Substitutions in an antibody Fv modelled against a Bifidobacterium protein

The starting design was an antibody Fv set against the Immunity protein 35 domain-containing protein of Bifidobacterium, possibly represented by a single domain. All structures were computed, and every statement about binding rests on prediction rather than measurement.

Target sequence: MDIHEAIKLAEQVYPNMGVFGAAQNDVAWIFGLDFKTAENHPSEVGLPQIAVDKQDGSIHQLTPGTDAFWHYMTPDTEEVPLSSL

Starting design: VH: QVQLVESGGGVVQPGGSLRLSCAASGFTSSNFGMHWVRQVPGKGLEWVAIIFFGTGNTYYADSVQGRFTISRDNSKKTLFLRMNSLRAEDTAVYYCAKSPFTDGVLEYWGQGTLVTVSS VL: DIQMTQSPSTLSASVGDRVTITCRASQGINPYLAWYQQKPGKAPKLLIYKVSNLFSGVPSRFSGSGSGTEFTLTITSLQPEDFATYYCQQNYGYPTFGQGTKVEIK

Residues are numbered sequentially along each chain, not by an antibody scheme. Heavy-chain CDR-H2 lay across the target's strand residues A22, I30 and Q49 and the loops around L47 and P64, while CDR-H1 hydrogen-bonded to target T77 and E79. Heavy-chain F52, F101 and T102 gathered around target M73. Light-chain Y32 and Y92 rested against W70 on a target helix, with light-chain Y94 on target P64.

Trial 1. After the heavy-chain G54P substitution, the binder was predicted to hold the target more tightly than the starting design did. This CDR-H2 glycine had only grazed target A22 and E79, whereas proline packed against E79. Heavy-chain N57 lost its hydrogen bonds to the backbone of target L47 and P48, but heavy-chain T58 formed a backbone-to-backbone bond with L47. Proline restricts backbone motion and may have steadied the loop. It was carried forward.

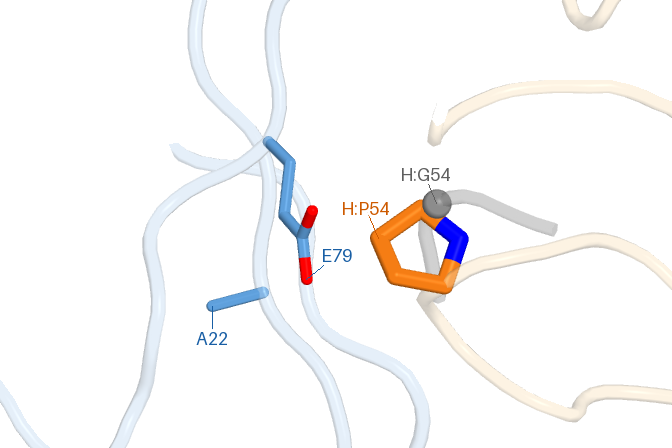
Heavy-chain G54P beside target A22 and E79, with the old side chain in gray, the new one in orange and target residues in blue. Each close-up shows one of several predicted models, with close polar atoms joined by dashes; the description keeps to bonds found in a majority of the models.

Trial 2. With heavy-chain T58W and F101Y together, predicted binding weakened. In CDR-H2, tryptophan packed on target G46 and L47 but lacked threonine's hydrogen bonds to the L47 backbone. In CDR-H3, tyrosine kept target M73 and T77 and traded packing on I30 for a hydrogen bond to Q49. Either exchange could have been costly, and neither was retained.

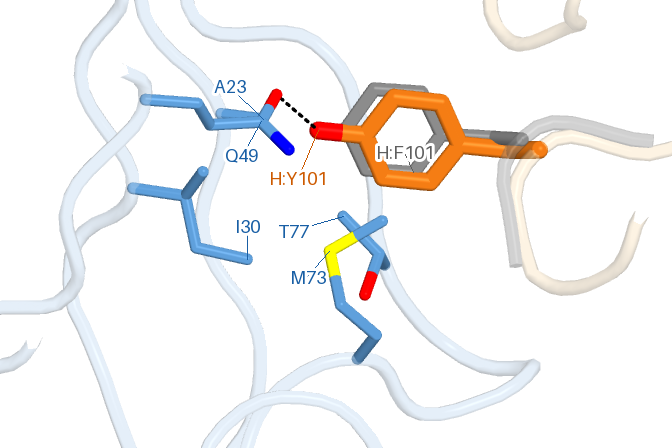
Heavy-chain F101Y with target A23, I30, Q49, M73 and T77.

Trial 3. When the binder underwent heavy-chain D103N, its complex was expected to form less readily. The CDR-H3 aspartate had leaned on target W70, but asparagine found no lasting partner, and several CDR-H2 packing contacts also disappeared. The two side chains are similar in size, so the charge may have helped position the loop. Aspartate stayed.

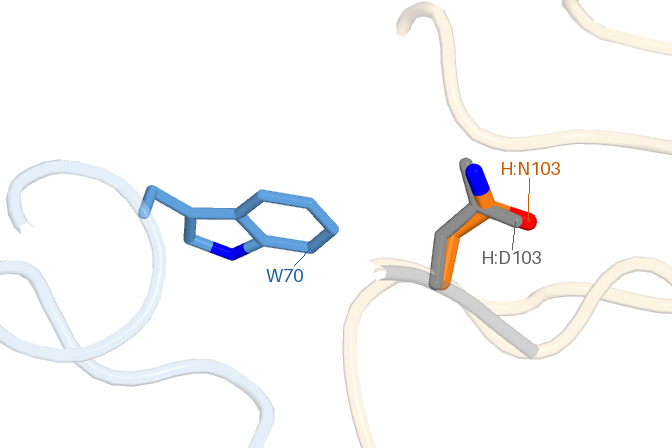
Heavy-chain D103N next to target W70.

Trial 4. The light-chain G93N variant showed much poorer predicted binding. This CDR-L3 glycine had scarcely met target P64 and G65. Asparagine packed on P64, but the heavy chain lost its hydrogen bond to target E79 and packing on G32 and L47. A side chain here may have disturbed the seating of the whole Fv, and the substitution was dropped.

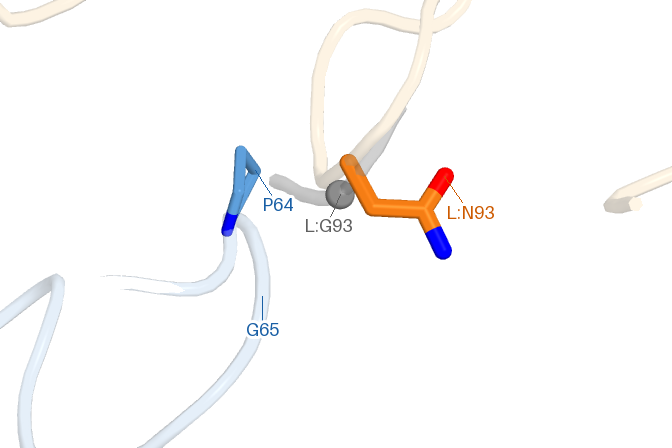
Light-chain G93N beside target P64 and G65.

Trial 5. After heavy-chain F101L and light-chain Y92I, the binder was predicted to hold on far more loosely than the best design so far. Phenylalanine had covered target I30, M73 and T77, while the CDR-L3 tyrosine had packed on G65 and W70 and hydrogen-bonded to both through its backbone. The variant could not be placed reliably on the target. Losing these aromatic surfaces was a plausible cause, although their separate shares were unknown. Both substitutions were discarded.

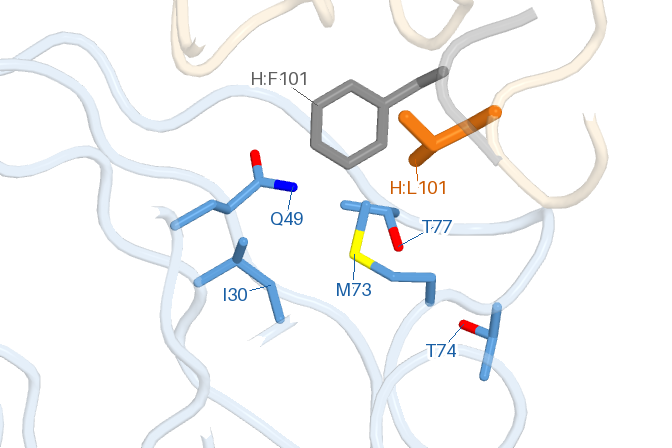
Heavy-chain F101L with target I30, Q49, M73, T74 and T77.

Trial 6. With light-chain Y92V alone, predicted binding weakened sharply. No dependable arrangement of the complex emerged. Valine can in principle make the same backbone hydrogen bonds, which suggested that the tyrosine side chain, spanning target G65 and W70, was itself important. Tyrosine was kept, and its loss may have sufficed to explain the previous trial.

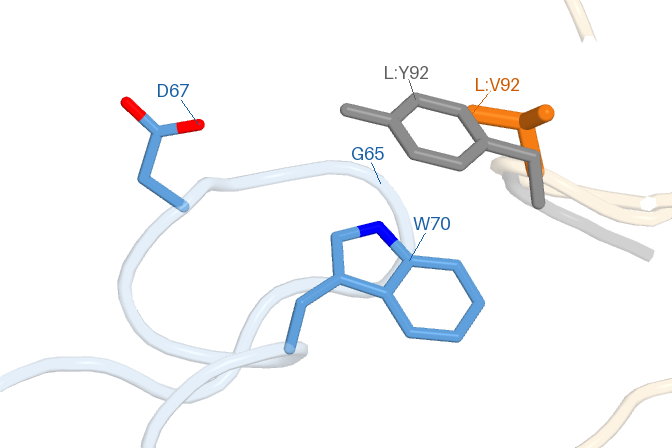
Light-chain Y92V near target G65, D67 and W70.

Trial 7. When the binder underwent light-chain G93S, the complex was expected to form less readily. Serine added a hydrogen bond to the backbone of target P64, yet CDR-H2 lost packing on target L47 and T63 and its backbone pairing with L47. As with asparagine, a local gain came with losses elsewhere. Glycine remained, its small size or backbone freedom apparently suiting this spot.

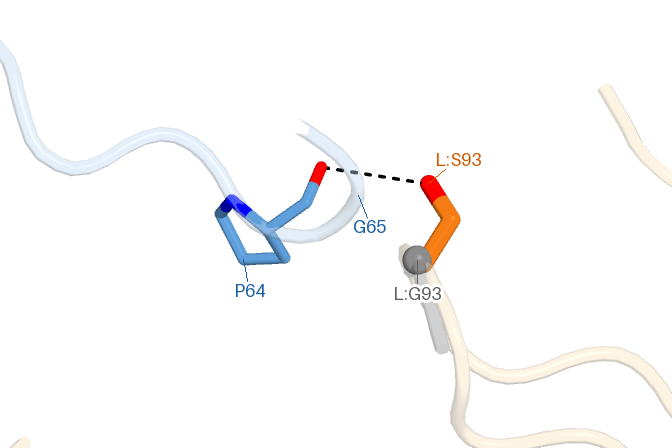
Light-chain G93S beside target P64 and G65.

Trial 8. The light-chain Y94W variant showed essentially unchanged predicted binding. Tryptophan lay against target P64 as the CDR-L3 tyrosine had, in keeping with the tendency of aromatic rings to stack on proline. Heavy-chain Y60 gained contact with target G46, while heavy-chain Y59 lost its packing on T63 and P64. The larger ring brought no net benefit and was not adopted.

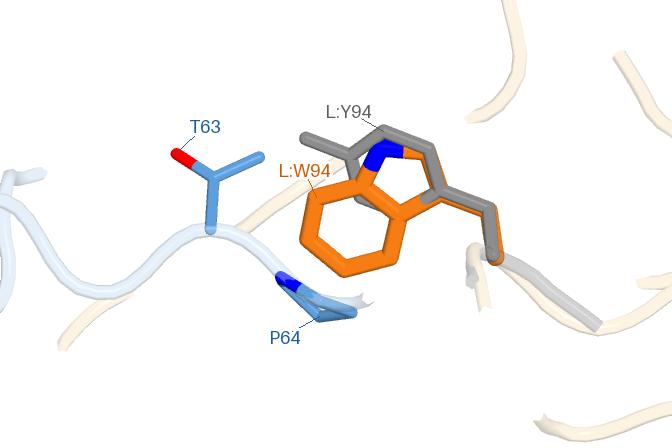
Light-chain Y94W with target T63 and P64.

Trial 9. After light-chain Y94G, the modelled hold on the target was far looser than that of the best design so far. Glycine left no side chain to cover target P64, and the binder's position became uncertain. Set beside the tolerated tryptophan, this implied a need for a broad packing surface, although added loop flexibility could also have contributed. The substitution was rejected.

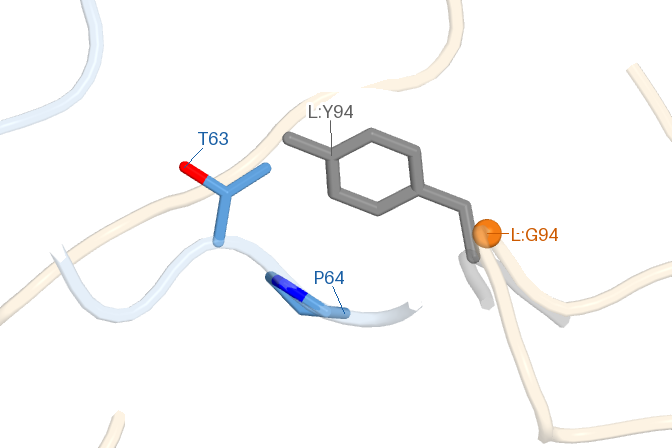
Light-chain Y94G, laid onto the earlier design's pose, with target T63 and P64.

Trial 10. With heavy-chain Y59S, predicted binding fell steeply. The CDR-H2 tyrosine had packed on target T63 and P64 and hydrogen-bonded to the backbone of L62, and the variant yielded no trustworthy binding geometry. Serine retains a hydroxyl but probably lacked the reach and surface to serve this target loop. Tyrosine stayed.

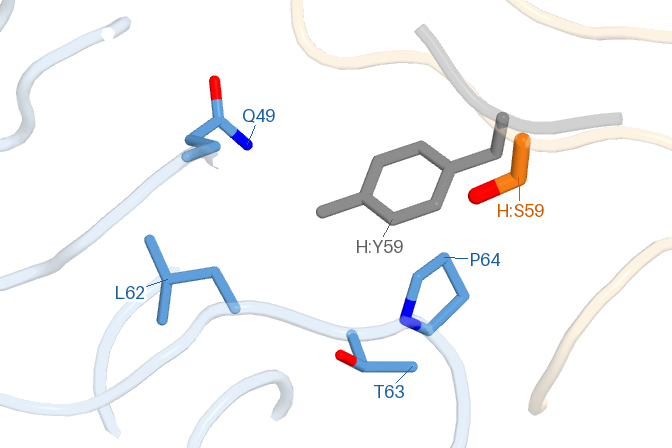
Heavy-chain Y59S, laid onto the earlier design's pose, with target Q49, L62, T63 and P64.

Trial 11. When the binder underwent heavy-chain N31T and light-chain Y94F, the complex was expected to form more readily. In CDR-H1, threonine gave up asparagine's hydrogen bond to the backbone of target T77 and packed on E78 and E79. In CDR-L3, phenylalanine kept target P64 and added T63. Broader packing may have helped at either site, so neither substitution could be credited alone. Both were carried forward.

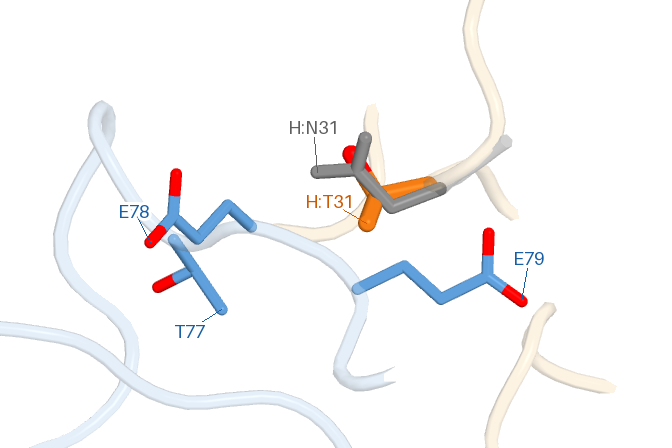
Heavy-chain N31T beside target T77, E78 and E79.

Trial 12. The heavy-chain T55K variant showed far poorer predicted binding. The CDR-H2 threonine had nestled against target strand residues I30, F31 and G32 and both packed on and hydrogen-bonded to Q49. With lysine, no convincing complex was obtained. A long, charged side chain was probably hard to accommodate on this close-fitting, uncharged patch, and threonine was retained.

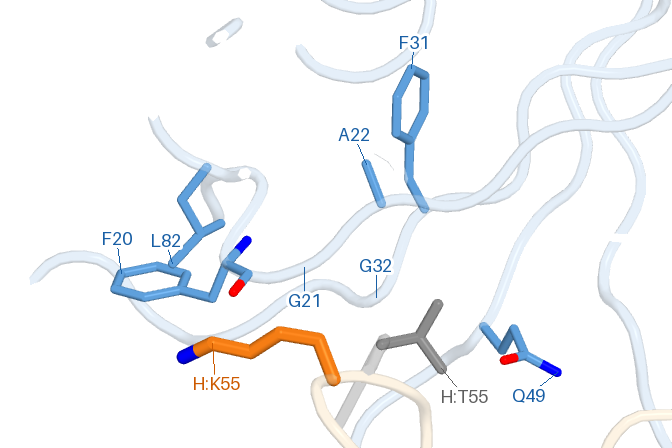
Heavy-chain T55K, laid onto the earlier design's pose, with target F20, G21, A22, F31, G32, Q49 and L82.

Trial 13. After heavy-chain N57S, the binder was predicted to hold on much more tightly than the best design so far. Asparagine had by now only been packing on target P48 and Q49, whereas serine hydrogen-bonded to Q49 and the P48 backbone. Heavy-chain F52 gained packing on target Q49, heavy-chain P54 reached A23, and heavy-chain Y59 moved its hydrogen bond from the L62 backbone to that of Q49. The shorter polar residue seemingly let CDR-H2 settle closer, and it was carried forward.

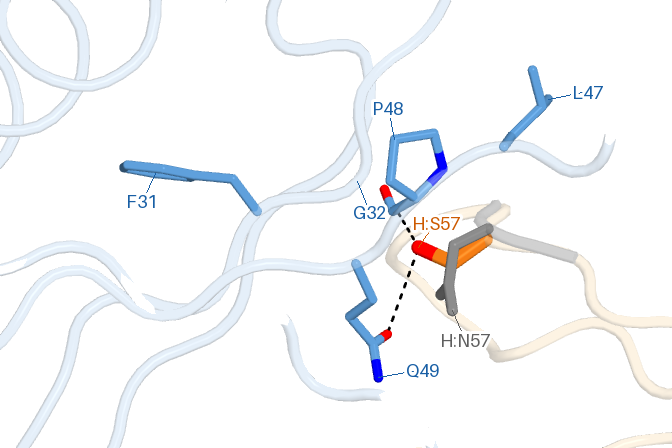
Heavy-chain N57S with target F31, G32, L47, P48 and Q49.

Trial 14. With heavy-chain F52Y, predicted binding held steady. The CDR-H2 ring still packed on target Q49 and M73 but no longer on F69, and heavy-chain S30 lost its hydrogen bond to target E79. The added hydroxyl made no hydrogen bond to the target and offered no evident advantage, so phenylalanine stayed.

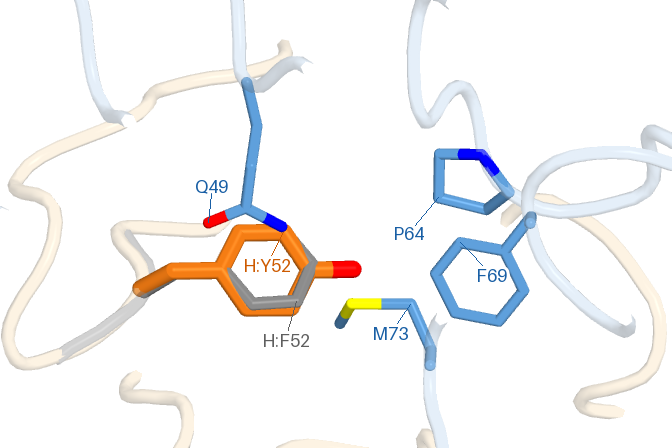
Heavy-chain F52Y among target Q49, P64, F69 and M73.

Trial 15. When the binder underwent heavy-chain S57F and light-chain Y92R, the complex was expected to form far less readily. Phenylalanine replaced serine's hydrogen bonds with packing on target I30, F31, G32, Q49, L62 and M73. Arginine formed a salt bridge with target D67 but lost tyrosine's packing on G65 and W70. The binder shifted, drawing CDR-H1 toward target P75 and T77. Either substitution could have outweighed the new contacts, and neither was kept.

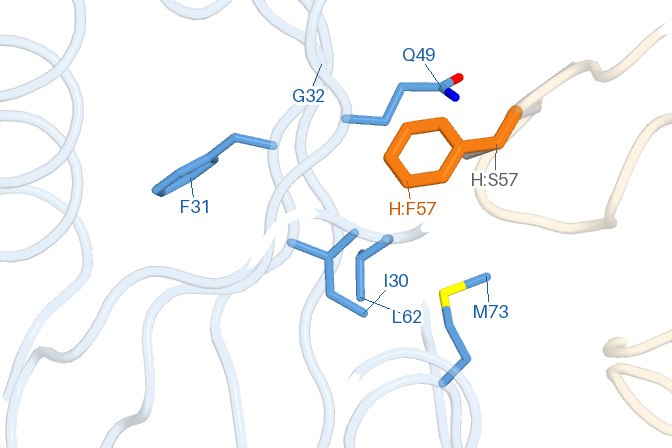
Heavy-chain S57F, with the old binder laid onto the new pose, among target I30, F31, G32, Q49, L62 and M73.

Trial 16. The heavy-chain S30E variant showed about the same predicted binding. This CDR-H1 position still packed on target E79, but serine's hydrogen bond gave way to two neighbouring negative charges. The contacts did not explain why this was tolerated. Serine was retained.

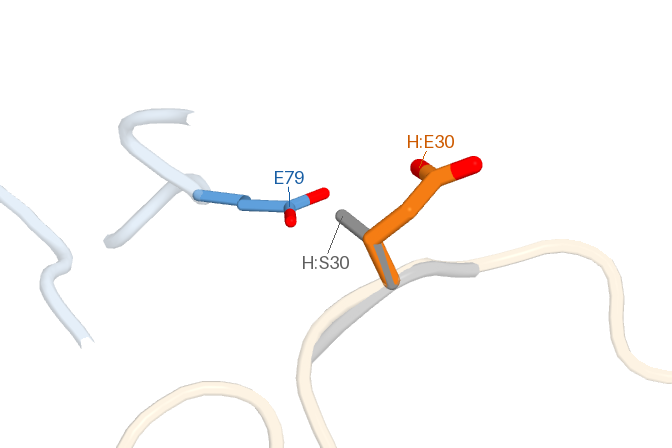
Heavy-chain S30E next to target E79.

The best design overall came from trial 13 and carried heavy-chain N31T, G54P and N57S with light-chain Y94F. Its interface was modelled with confidence, and its predicted binding was far better than that of the starting design.

Final design: VH: QVQLVESGGGVVQPGGSLRLSCAASGFTSSTFGMHWVRQVPGKGLEWVAIIFFPTGSTYYADSVQGRFTISRDNSKKTLFLRMNSLRAEDTAVYYCAKSPFTDGVLEYWGQGTLVTVSS VL: DIQMTQSPSTLSASVGDRVTITCRASQGINPYLAWYQQKPGKAPKLLIYKVSNLFSGVPSRFSGSGSGTEFTLTITSLQPEDFATYYCQQNYGFPTFGQGTKVEIK

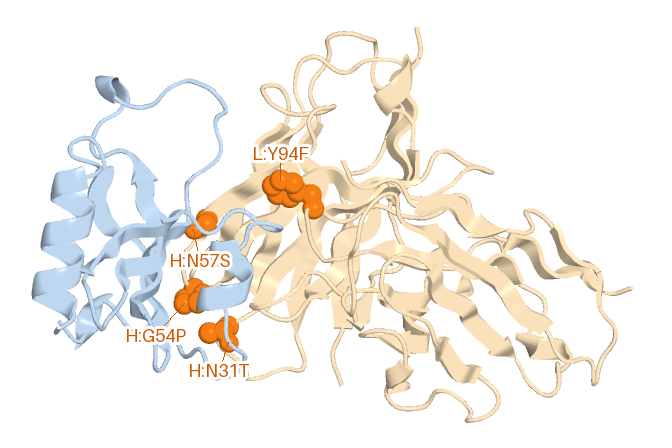
The whole final complex, with the target in pale blue, the binder in pale orange and side chains that differ from the start as orange spheres.

The predictions favored a compact CDR-H2 against the target's strands: proline at heavy-chain position 54, small hydroxyl-bearing residues at 55 and 57 to engage target Q49, and heavy-chain T58 paired with the target L47 backbone. They also favored aromatic rings on the target's P64 loop and W70, supplied by heavy-chain Y59, light-chain Y92 and light-chain position 94, where phenylalanine, tyrosine or tryptophan could serve. Heavy-chain F52 and F101 covered target M73, though the need for F101 was never tested alone. Glycine was preferred at light-chain 93 and aspartate at heavy-chain 103, while heavy-chain 30 was more forgiving. The predictions argued against shrinking the rings at heavy-chain 59 or light-chain 92 and 94, placing lysine at heavy-chain 55, or adding a side chain at light-chain 93, even one that made a new contact.